# Substitutions in an antibody Fv directed at a LysR family regulator

The target is a LysR family transcriptional regulator from Alphaproteobacteria, and the sequence used may represent a single domain.

Target sequence: MLQHRQLEAFNAVMISGSTVRAAELMGVTQPAVSRLIAELEAAVRFGLFDRVRGRLVPTPEGKLFHREVEASFVGLDRLQNAAASIRDYGTGSIRIASLAAAGTVIVP

Starting Fv: VH: EVQLVQSGAEVKKPGSSVKVSCKASGYTNTHQGVNWVRQAPGQGLEWMGEIIPHDGDTFYAQKFQGRVTITADKSTSTAYMELSSLRSEDTAVYYCARDNPYITIVKLLAYWGQGTTVTVSS VL: DIQMTQSPSSLSASVGDRVTITCRISENIDSLLAWYQQKPGKAPKLLIYAASILEDGVPSRFSGSGSGTDFTLTISSLQPEDFATYYCQHNYDNRMTFGQGTKLEIK

The two are predicted to dock like this:
């Protein structure tokens, strides 16, 4: 079962290039980031990073998976925007946001 | 299936060196570390160091810095650990071990060699 | 330096008993702790990583828990093949240290 916090940690490392910076972005400890990614790797059963010259570099599988993670976050943003529009409707304002096609849900 | 086969037992004199080999068979990834861990008789496990075969990057425990050299030959899928200036307290079983193929973000010793007994005695 | 202390150093138990082994770490390592089993004359075998995740092929009677500084390994119903020495190991910040070991003897 994939969990949002795991995907969040993975995305943060992909964006920042390190578990230390990802921890700063997420407001958690570096060991917590590493745990979340280890849990994610256990769930997907492929490695997400290689170690190259002391750095974490995404594997080909990690790059492919990150594209799906990014798409899922776009879908979540669209849900949050929809919720805000629904809430504004209740106050007498209606703003019709442009809705893209339904995003992909990652389910085990 | 990954298998790690180490070189045979050795008897050494104080002041000499020993070089233990560790050959991998089965699926291996040169970005996964090869670790060396030793165990003195009746004692616990002691991490010595690691090499990443892809780059040749090495990391040594401070206790062994200056006495241990870890190398790898990607063409033969073999790693080597050399310990110099041997003393009687270096008598131990020396293991090679490799990381889990799926869990890449942290170091986990998922595959282990059979161990090599090194005896240092006058 | 991160210090690791396992408790107890040794214990005896009977087949079917529930056994708990603890590992205390001098610094907060969140959940970056692994457990290994070693039988006499054999190499260690990875049981658990990230405090609570079972390695493939490890029987479900093994479980791990804890975070921060206090961790436990539990065997819910001890079997004859569980007679071994157990080690905790941290893998925080690319440092690797093992606990001193806990010897489990079967009565």
């Amino acid at each position: 079962m994939l969990q949002h916090r795991q995907l969040e940690a993975f995305n943060a490392v992909m964006i920042s290039g390190s578990t230390v910076r990802a921890a700063e972005l997420m407001g958690v400890t570096q060991p917590a980031v590493s745990r979340l990614i280890a849990e994610l790797e256990a769930a997907v059963r492929f490695g997400l990073f290689d170690r190259v010259r002391g750095r974490l570099v995404p594997t080909p599988e990690g790059k492919l998976f990150h594209r799906e993670v990014e798409a899922s976050f776009v879908g979540l943003d669209r849900l949050q925007n929809a919720a805000a529009s629904i809430r504004d409707y209740g106050t007498g304002s209606i703003r019709i946001a442009s809705l893209a096609a339904a995003g992909t849900v990652i389910v085990p | 299936e990954v298998q790690l086969v180490q070189s045979g037992a050795e008897v050494k004199k104080p002041g000499s060196s020993v070089k233990v080999s560790c050959k991998a068979s089965g699926y291996t990834n040169t970005h996964q570390g090869v670790n060396w861990v030793r165990q003195a008789p009746g004692q616990g496990l002691e991490w010595m160091g690691e090499i990443i075969p892809h780059d040749g990057d090495t990391f040594y425990a401070q206790k062994f810095q200056g006495r241990v050299t870890i190398t790898a030959d990607k063409s033969t899928s073999t790693a080597y650990m050399e310990l110099s200036s041997l003393r009687s307290e270096d008598t131990a079983v020396y293991y090679c071990a490799r990381d889990n193929p799926y869990i890449t973000i942290v170091k986990l010793l998922a595959y282990w060699g059979q161990g090599t007994t090194v005896t240092v005695s006058s | 330096d991160i210090q690791m202390t396992q408790s107890p150093s040794s214990l005896s138990a009977s087949v079917g008993d529930r056994v708990t082994i603890t590992c205390r770490i001098s610094e907060n390592i969140d959940s970056l702790l692994a457990w290994y089993q070693q039988k006499p004359g054999k190499a260690p075998k990875l049981l658990i990583y990230a405090a609570s995740i079972l390695e493939d092929g490890v029987p479900s009677r093994f479980s791990g828990s804890g975070s921060g500084t206090d961790f436990t390994l539990t065997i819910s119903s001890l079997q004859p093949e569980d007679f071994a020495t157990y080690y905790c190991q941290h893998n925080y910040d690319n440092r690797m240290t093992f606990g001193q070991g806990t010897k489990l003897e079967i009565k």

The site spans a helical face that includes P31, S34, R35, I37, A38, E41 and A42, a loop carrying R45, F46 and G47, and a strand region from F49 to L56. Binder residues are prefixed HC (heavy chain) or LC (light chain), and unprefixed residues belong to the target. Numbering is sequential along each chain and follows no antibody scheme.

In the starting design, CDR-H3 lies against the helical face and the adjoining loop, CDR-H1 reaches D50, and CDR-L1 covers P31 and R35. Each design is built from and compared with the parent, the best design up to that point. All structures and binding effects described here are computed rather than measured.

## 1. HC H31Y + LC D30W + LC N91Y

With HC H31Y + LC D30W + LC N91Y, the predicted association with the target deteriorates sharply. In the parent, HC H31 rests against D50, and LC N91 has no stable contact. LC D30 lies against P31 and A32, hydrogen-bonds to the A32 backbone and forms a salt bridge with R35. Tryptophan cannot supply that charge, but the variant has no reliable pose and the three effects cannot be separated. The starting design remains the parent.

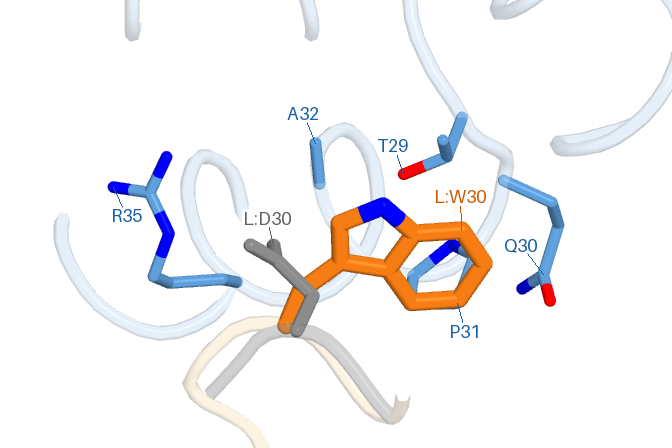
LC D30W overlaid on the parent's pose near P31, A32 and R35, with the old side chain in gray, the new one in orange and target residues in blue. Throughout, dashed lines are the polar contacts of just the one model drawn; some don't hold up in repeat predictions, and the text doesn't count them.

## 2. HC H31Y + HC Y102P

The HC H31Y + HC Y102P variant is predicted to bind far worse than the parent. HC H31 again loses its imidazole beside D50, while HC Y102, in CDR-H3, gives up the ring that lies against R45 and F46. Proline also restricts the backbone and might distort the loop, although no dependable complex emerges to show this. Neither substitution is kept.

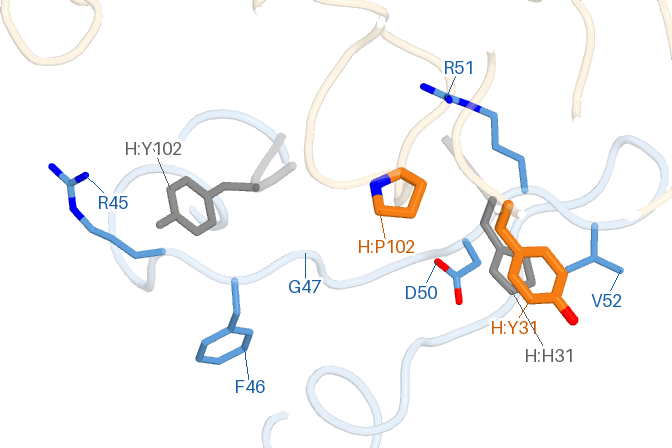
HC Y102P and HC H31Y overlaid on the parent's pose, with R45, F46, D50 and V52.

## 3. HC N29Y + HC H31Y + HC K107P

HC N29Y + HC H31Y + HC K107P gives a better predicted binder than the parent. HC Y31 keeps the D50 contact and extends to V52, plausibly because the larger ring covers more of the strand. HC Y29 loses the asparagine's faint contact with D50, and HC P107 grazes R51 where the lysine had no stable partner.

Elsewhere, R51 gains a salt bridge with HC E50 and a hydrogen bond with LC N94, and HC T104 settles against G47. No single substitution can be credited, but tyrosine at HC 31 is evidently compatible with the modelled site. All three carry forward.

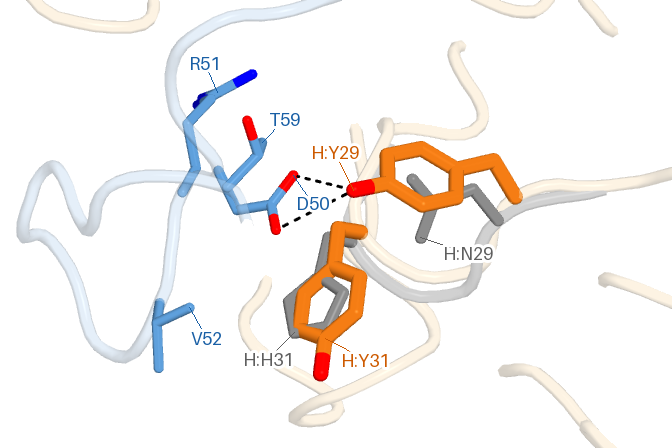
HC H31Y and HC N29Y with D50, R51, V52 and T59.

## 4. LC D30W + LC S31T

LC D30W + LC S31T greatly weakens the predicted interaction. Both CDR-L1 positions face R35 in the parent: LC D30 pairs with its charge while contacting P31 and A32, and LC S31 lies against it. The pair removes a charge and adds bulk, which may crowd this part of the helix. The variant cannot be placed with confidence and is discarded.

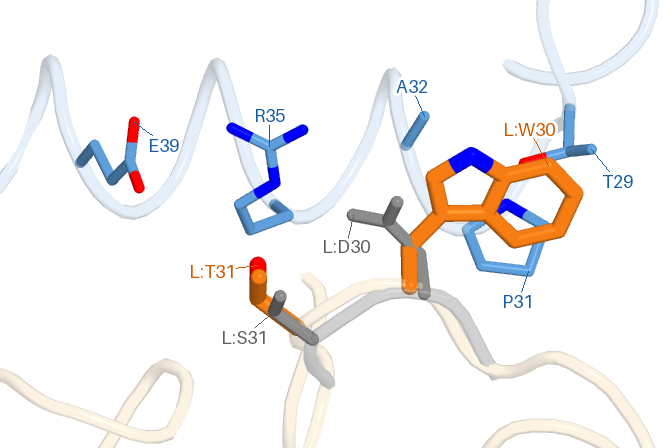
LC D30W and LC S31T overlaid on the parent's pose, with P31, A32 and R35.

## 5. HC Y29K + HC I105L

With HC Y29K + HC I105L, modelled binding declines. HC I105 sits among I37, A38, E41 and L56, and its backbone hydrogen-bonds to E41. Leucine retains I37 and L56 and reaches S34, but loses A38 and both interactions with E41. HC K29 only brushes D50 and T59, where the tyrosine had no stable contact.

HC V106 gains contact with S34, while the LC Y49 contact with A42 and the LC N94 bond to R51 disappear. Isoleucine's β-branched shape may fit this patch better, though the lysine could also contribute. The parent is retained.

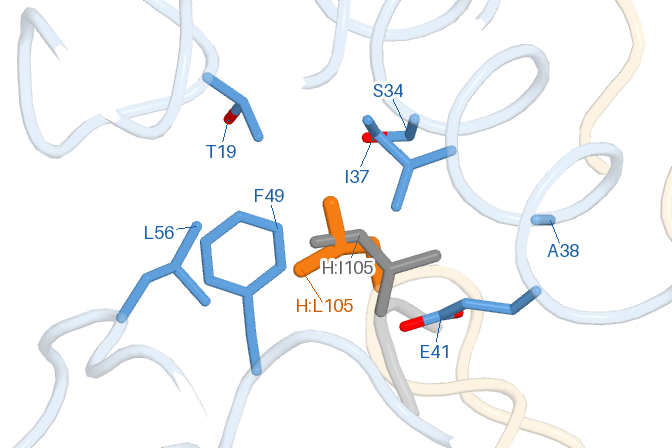
HC I105L with S34, I37, A38, E41 and L56.

## 6. LC S31T

The LC S31T variant is computed to bind far worse than the parent, and it adopts no reliable pose. LC S31 contacts R35, and threonine adds only a methyl group. That methyl may be hard to accommodate in this parent's arrangement of CDR-L1, but the contacts do not account for so large a loss. The substitution is not adopted here.

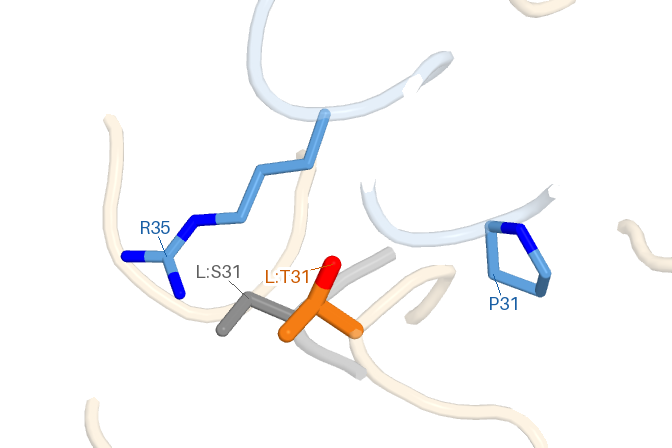
LC S31T with P31 and R35.

## 7. HC Y102M + LC D30R

HC Y102M + LC D30R is expected to be a much poorer binder than the parent. HC Y102 lies against R45 and shares a backbone hydrogen bond with G47, and methionine lacks its flat aromatic face. At LC 30, beside P31 and A32, arginine replaces the acidic partner of R35 with a longer side chain of like charge. Either could be disruptive, and the complex is too uncertain to distinguish them. The parent is unchanged.

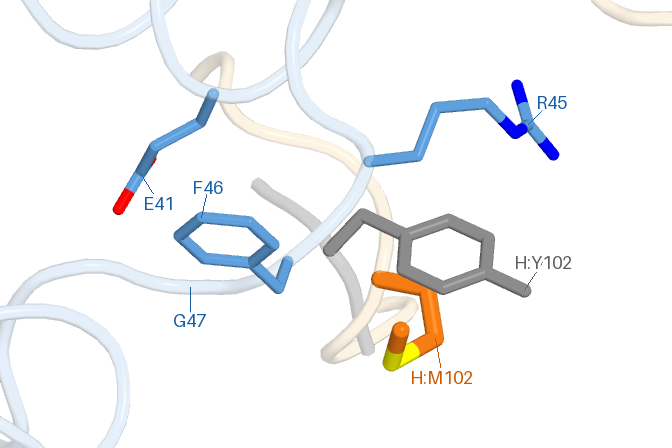
HC Y102M overlaid on the parent's pose, with E41, R45, F46 and G47.

## 8. LC D30W + LC S31T + LC N91Y

LC D30W + LC S31T + LC N91Y severely weakens the modelled interaction. The first two substitutions again alter the residues facing P31, A32 and R35, while LC N91, in CDR-L3, has no stable target contact in the parent. As in design 4, no credible pose results, so the added tyrosine offers no apparent rescue. None is kept.

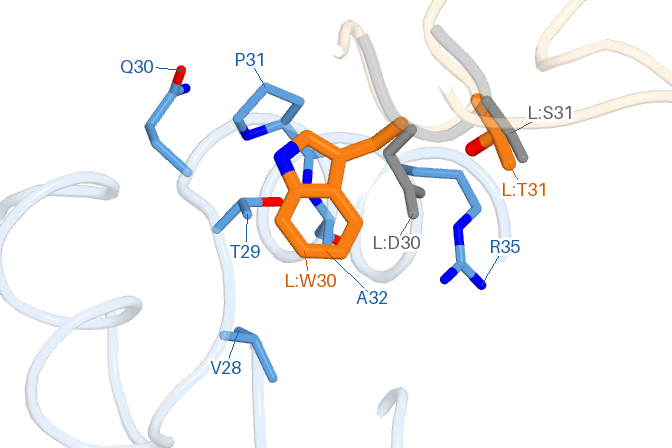
LC D30W and LC S31T overlaid on the parent's pose, with T29, P31, A32 and R35.

## 9. LC L33V

With LC L33V, the predicted association improves. Neither leucine nor valine makes stable target contact at this CDR-L1 position, so the effect is presumably indirect, with the smaller side chain letting the loops settle differently.

HC Y102 gains a hydrogen bond to R45, HC T104 contacts F49, and HC I105 contacts S34. HC I103 leaves A38, and LC D30 loses both A32 and its salt bridge with R35, which therefore appears dispensable. This design becomes the parent.

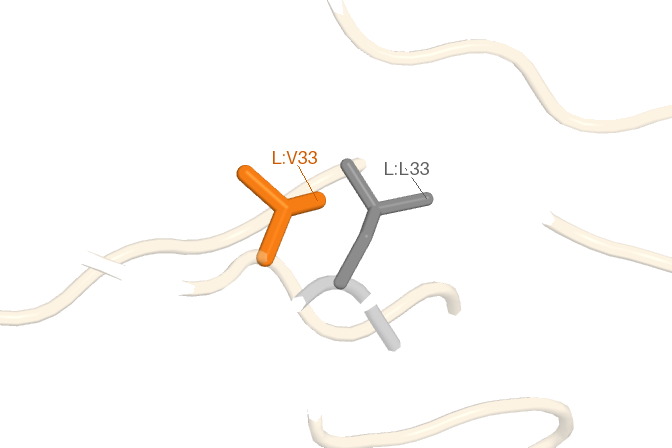
LC L33V, with no target residue close enough to be drawn.

## 10. LC I53Y

Binding of the LC I53Y variant is predicted to be far worse than that of the parent. LC I53, in CDR-L2, fits against A38 and E39. A compact aliphatic group suits close approach to a helix, and the longer, rigid tyrosine may not fit. No trustworthy pose is available to confirm a clash, and isoleucine stays.

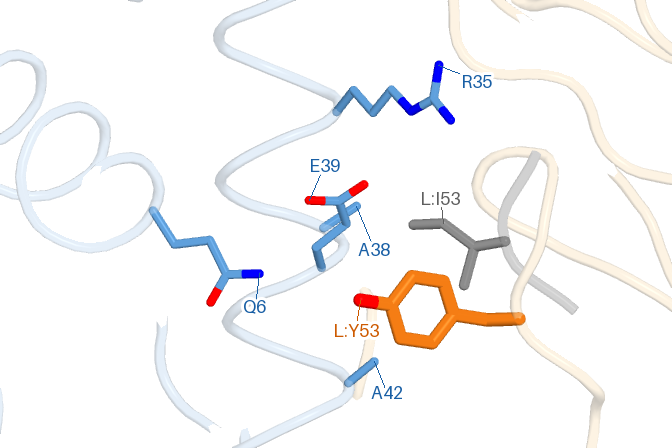
LC I53Y with R35, A38, E39 and A42.

## 11. HC Y31G + HC V106K + LC L32P

HC Y31G + HC V106K + LC L32P yields a much poorer predicted binder, with no well-defined complex. Glycine removes the ring covering D50 and V52. Lysine introduces a long, charged group where HC V106 skims S34 and A38. Proline replaces the leucine lying across P31, S34 and R35 and constrains CDR-L1. Each is a plausible liability, none is isolated, and the parent stands.

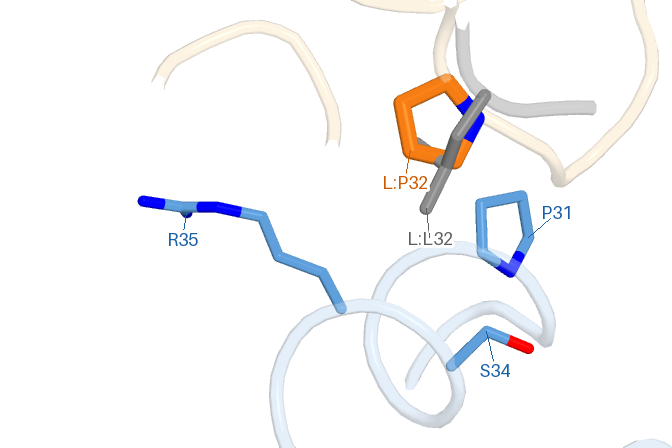
LC L32P overlaid on the parent's pose, with P31, S34 and R35.

## 12. HC Y29D + HC G33Y + LC N94Y

HC Y29D + HC G33Y + LC N94Y weakens the computed interaction. HC G33 and LC N94 only graze R51 in the parent. HC Y33 now lies against R51 and hydrogen-bonds to its backbone, while LC Y94 contacts R53 and G54 and bonds to the R53 backbone. HC F59 also reaches R53.

However, HC D29 loses the hydrogen bond that tyrosine makes to D50 in this parent. The HC E50 salt bridge with R51 also goes, as do the contacts of HC Y31 with V52 and HC T104 with F49. The new contacts apparently fail to repay these losses, and the design is dropped.

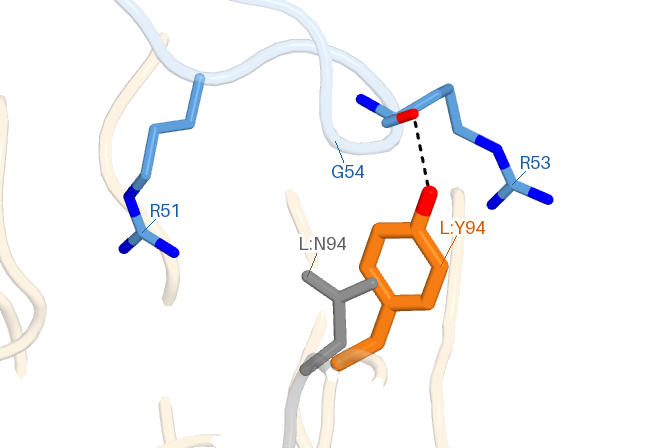
LC N94Y with R51, R53 and G54.

## 13. HC L108I + LC S31T + LC S52G

With HC L108I + LC S31T + LC S52G, predicted binding improves. HC 108 has no stable target contact before or after, LC 31 still grazes P31, and LC 52 still grazes R35. HC Y29 loses its bond to D50 and HC I105 its contact with F49, so the contacts do not explain the gain.

The contrast with design 6 suggests that LC S31T depends on context. LC 31 no longer lies against R35 in this parent, and the accompanying substitutions may also matter. All three carry forward.

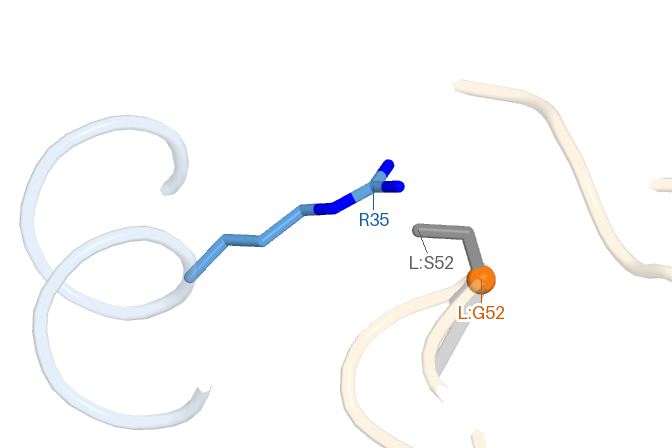
LC S52G with R35.

## 14. HC Y31S + HC V106M + LC D30Y

The HC Y31S + HC V106M + LC D30Y variant is modelled as binding far worse than the parent. Serine is probably too short to span D50 and V52 as HC Y31 does. Methionine lengthens a side chain that just reaches S34 and A38, and tyrosine adds a ring where LC D30 meets P31. The pose is unresolved, leaving the cause uncertain, and the parent is kept.

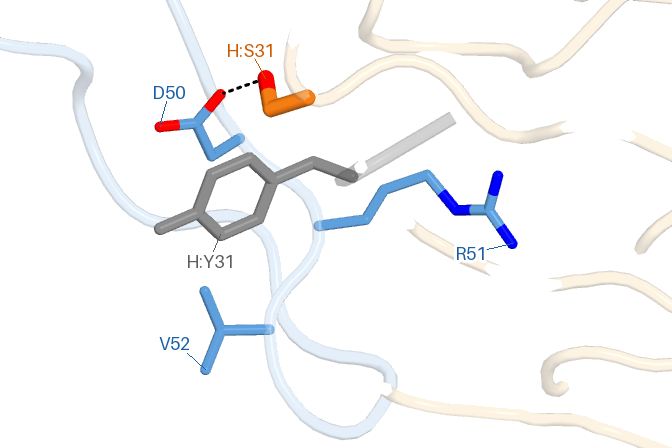
HC Y31S with D50, R51 and V52.

## 15. LC D30W

LC D30W alone gives a far poorer predicted binder than the parent. Tryptophan keeps the aspartate's contact with P31 and adds T29, but the pose shifts. HC D55 loses its hydrogen bond to the R53 backbone, and HC T104 leaves G47.

This parent already lacks the R35 salt bridge, so bulk is a likelier cause than loss of that ion pair. This reading also fits the losses in every earlier design with tryptophan, arginine or tyrosine here. Aspartate is retained.

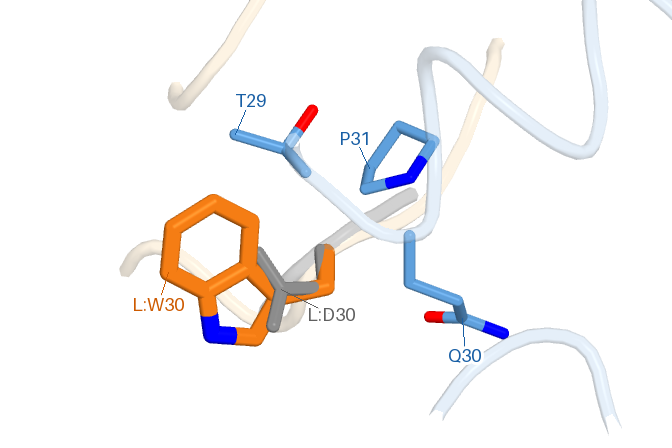
LC D30W with T29, Q30 and P31.

## 16. HC D99T + HC T104H

HC D99T + HC T104H strengthens the predicted interaction. HC 99 makes no stable target contact in either form. HC H104 preserves the threonine's backbone hydrogen bond to E41, its contact with G47 and its bond to the F49 backbone. It gives up the side-chain bond to E41 and the packing against F49, but gains a hydrogen bond to D50.

HC Y29 now contacts and bonds to D50, and HC I105 trades S34 for E41. Closer engagement of D50 may underlie the gain, although an indirect effect of HC D99T cannot be excluded. This design becomes the parent.

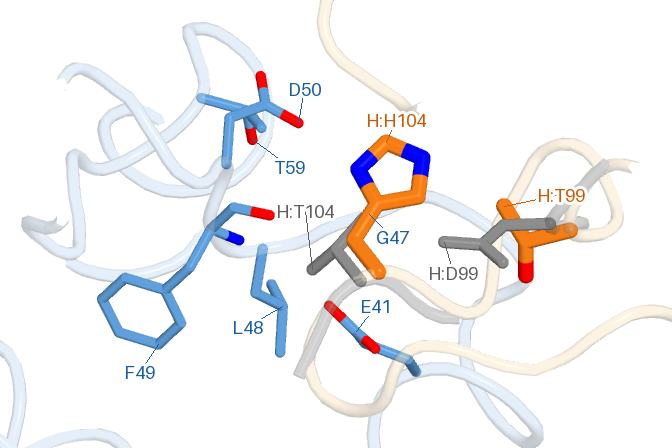
HC T104H and HC D99T with E41, G47, F49 and D50.

## 17. HC N100S

With HC N100S, the predicted association holds about level. Neither small polar residue makes stable target contact at this CDR-H3 position, consistent with a neutral exchange. The parent is retained.

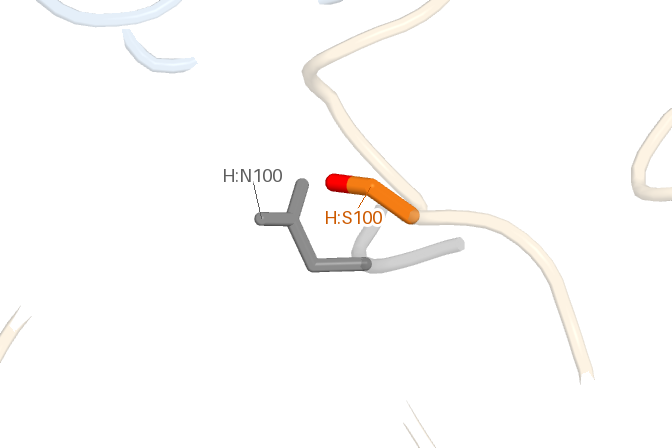
HC N100S, with no target residue near enough to be drawn.

## Final design

Design 16 is the best overall, with a confidently modelled interface and far better predicted binding than the starting Fv. It carries HC N29Y + HC H31Y + HC D99T + HC T104H + HC K107P + HC L108I and LC S31T + LC L33V + LC S52G.

Final sequence: VH: EVQLVQSGAEVKKPGSSVKVSCKASGYTYTYQGVNWVRQAPGQGLEWMGEIIPHDGDTFYAQKFQGRVTITADKSTSTAYMELSSLRSEDTAVYYCARTNPYIHIVPILAYWGQGTTVTVSS VL: DIQMTQSPSSLSASVGDRVTITCRISENIDTLVAWYQQKPGKAPKLLIYAAGILEDGVPSRFSGSGSGTDFTLTISSLQPEDFATYYCQHNYDNRMTFGQGTKLEIK

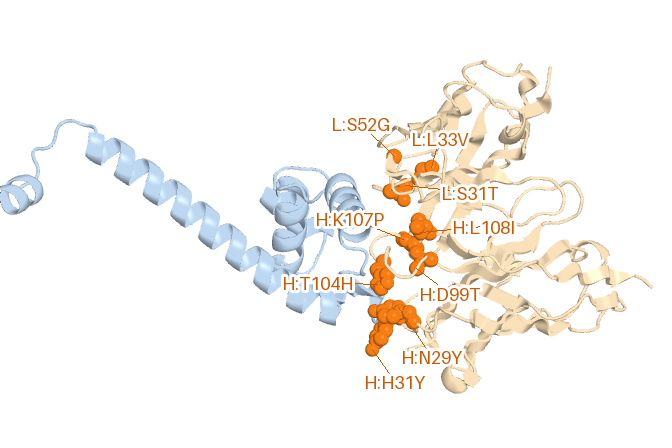
The whole final complex, with the target in pale blue, the binder in pale orange and side chains that differ from the start as orange spheres.

## What the predictions favor

CDR-H3 carries the center of the interface. The predictions favor tyrosine at HC 102 against R45 and F46, and isoleucines at HC 103 beside A42 and HC 105 against I37, A38, F49 and L56. The backbone at HC 104 and HC 105 bonds to E41. On the strand, hydrogen-bonding side chains at HC Y29, HC Q32 and HC H104 converge on D50, while the HC Y31 ring covers D50 and V52. Most of these preferences rest on combined substitutions or modelled contacts alone.

On the light chain, the models favor a small residue at LC D30 beside P31, and aliphatic groups at LC L32 and LC I53 against the helix. LC D56 supplies an acidic partner for R45, and LC N94 a polar one for R51. Positions without target contact can also matter, as LC L33V shows.

The clearest features to avoid are bulky aromatics at LC 30 and LC 53, each unfavorable in isolation. Designs that shrink HC Y31, replace HC Y102 or HC I105, or put proline or a longer side chain at LC 32 or HC 106, respectively, also fare poorly, though only in combinations. Added contacts are not favored when they displace existing ones around F49, D50 and R51.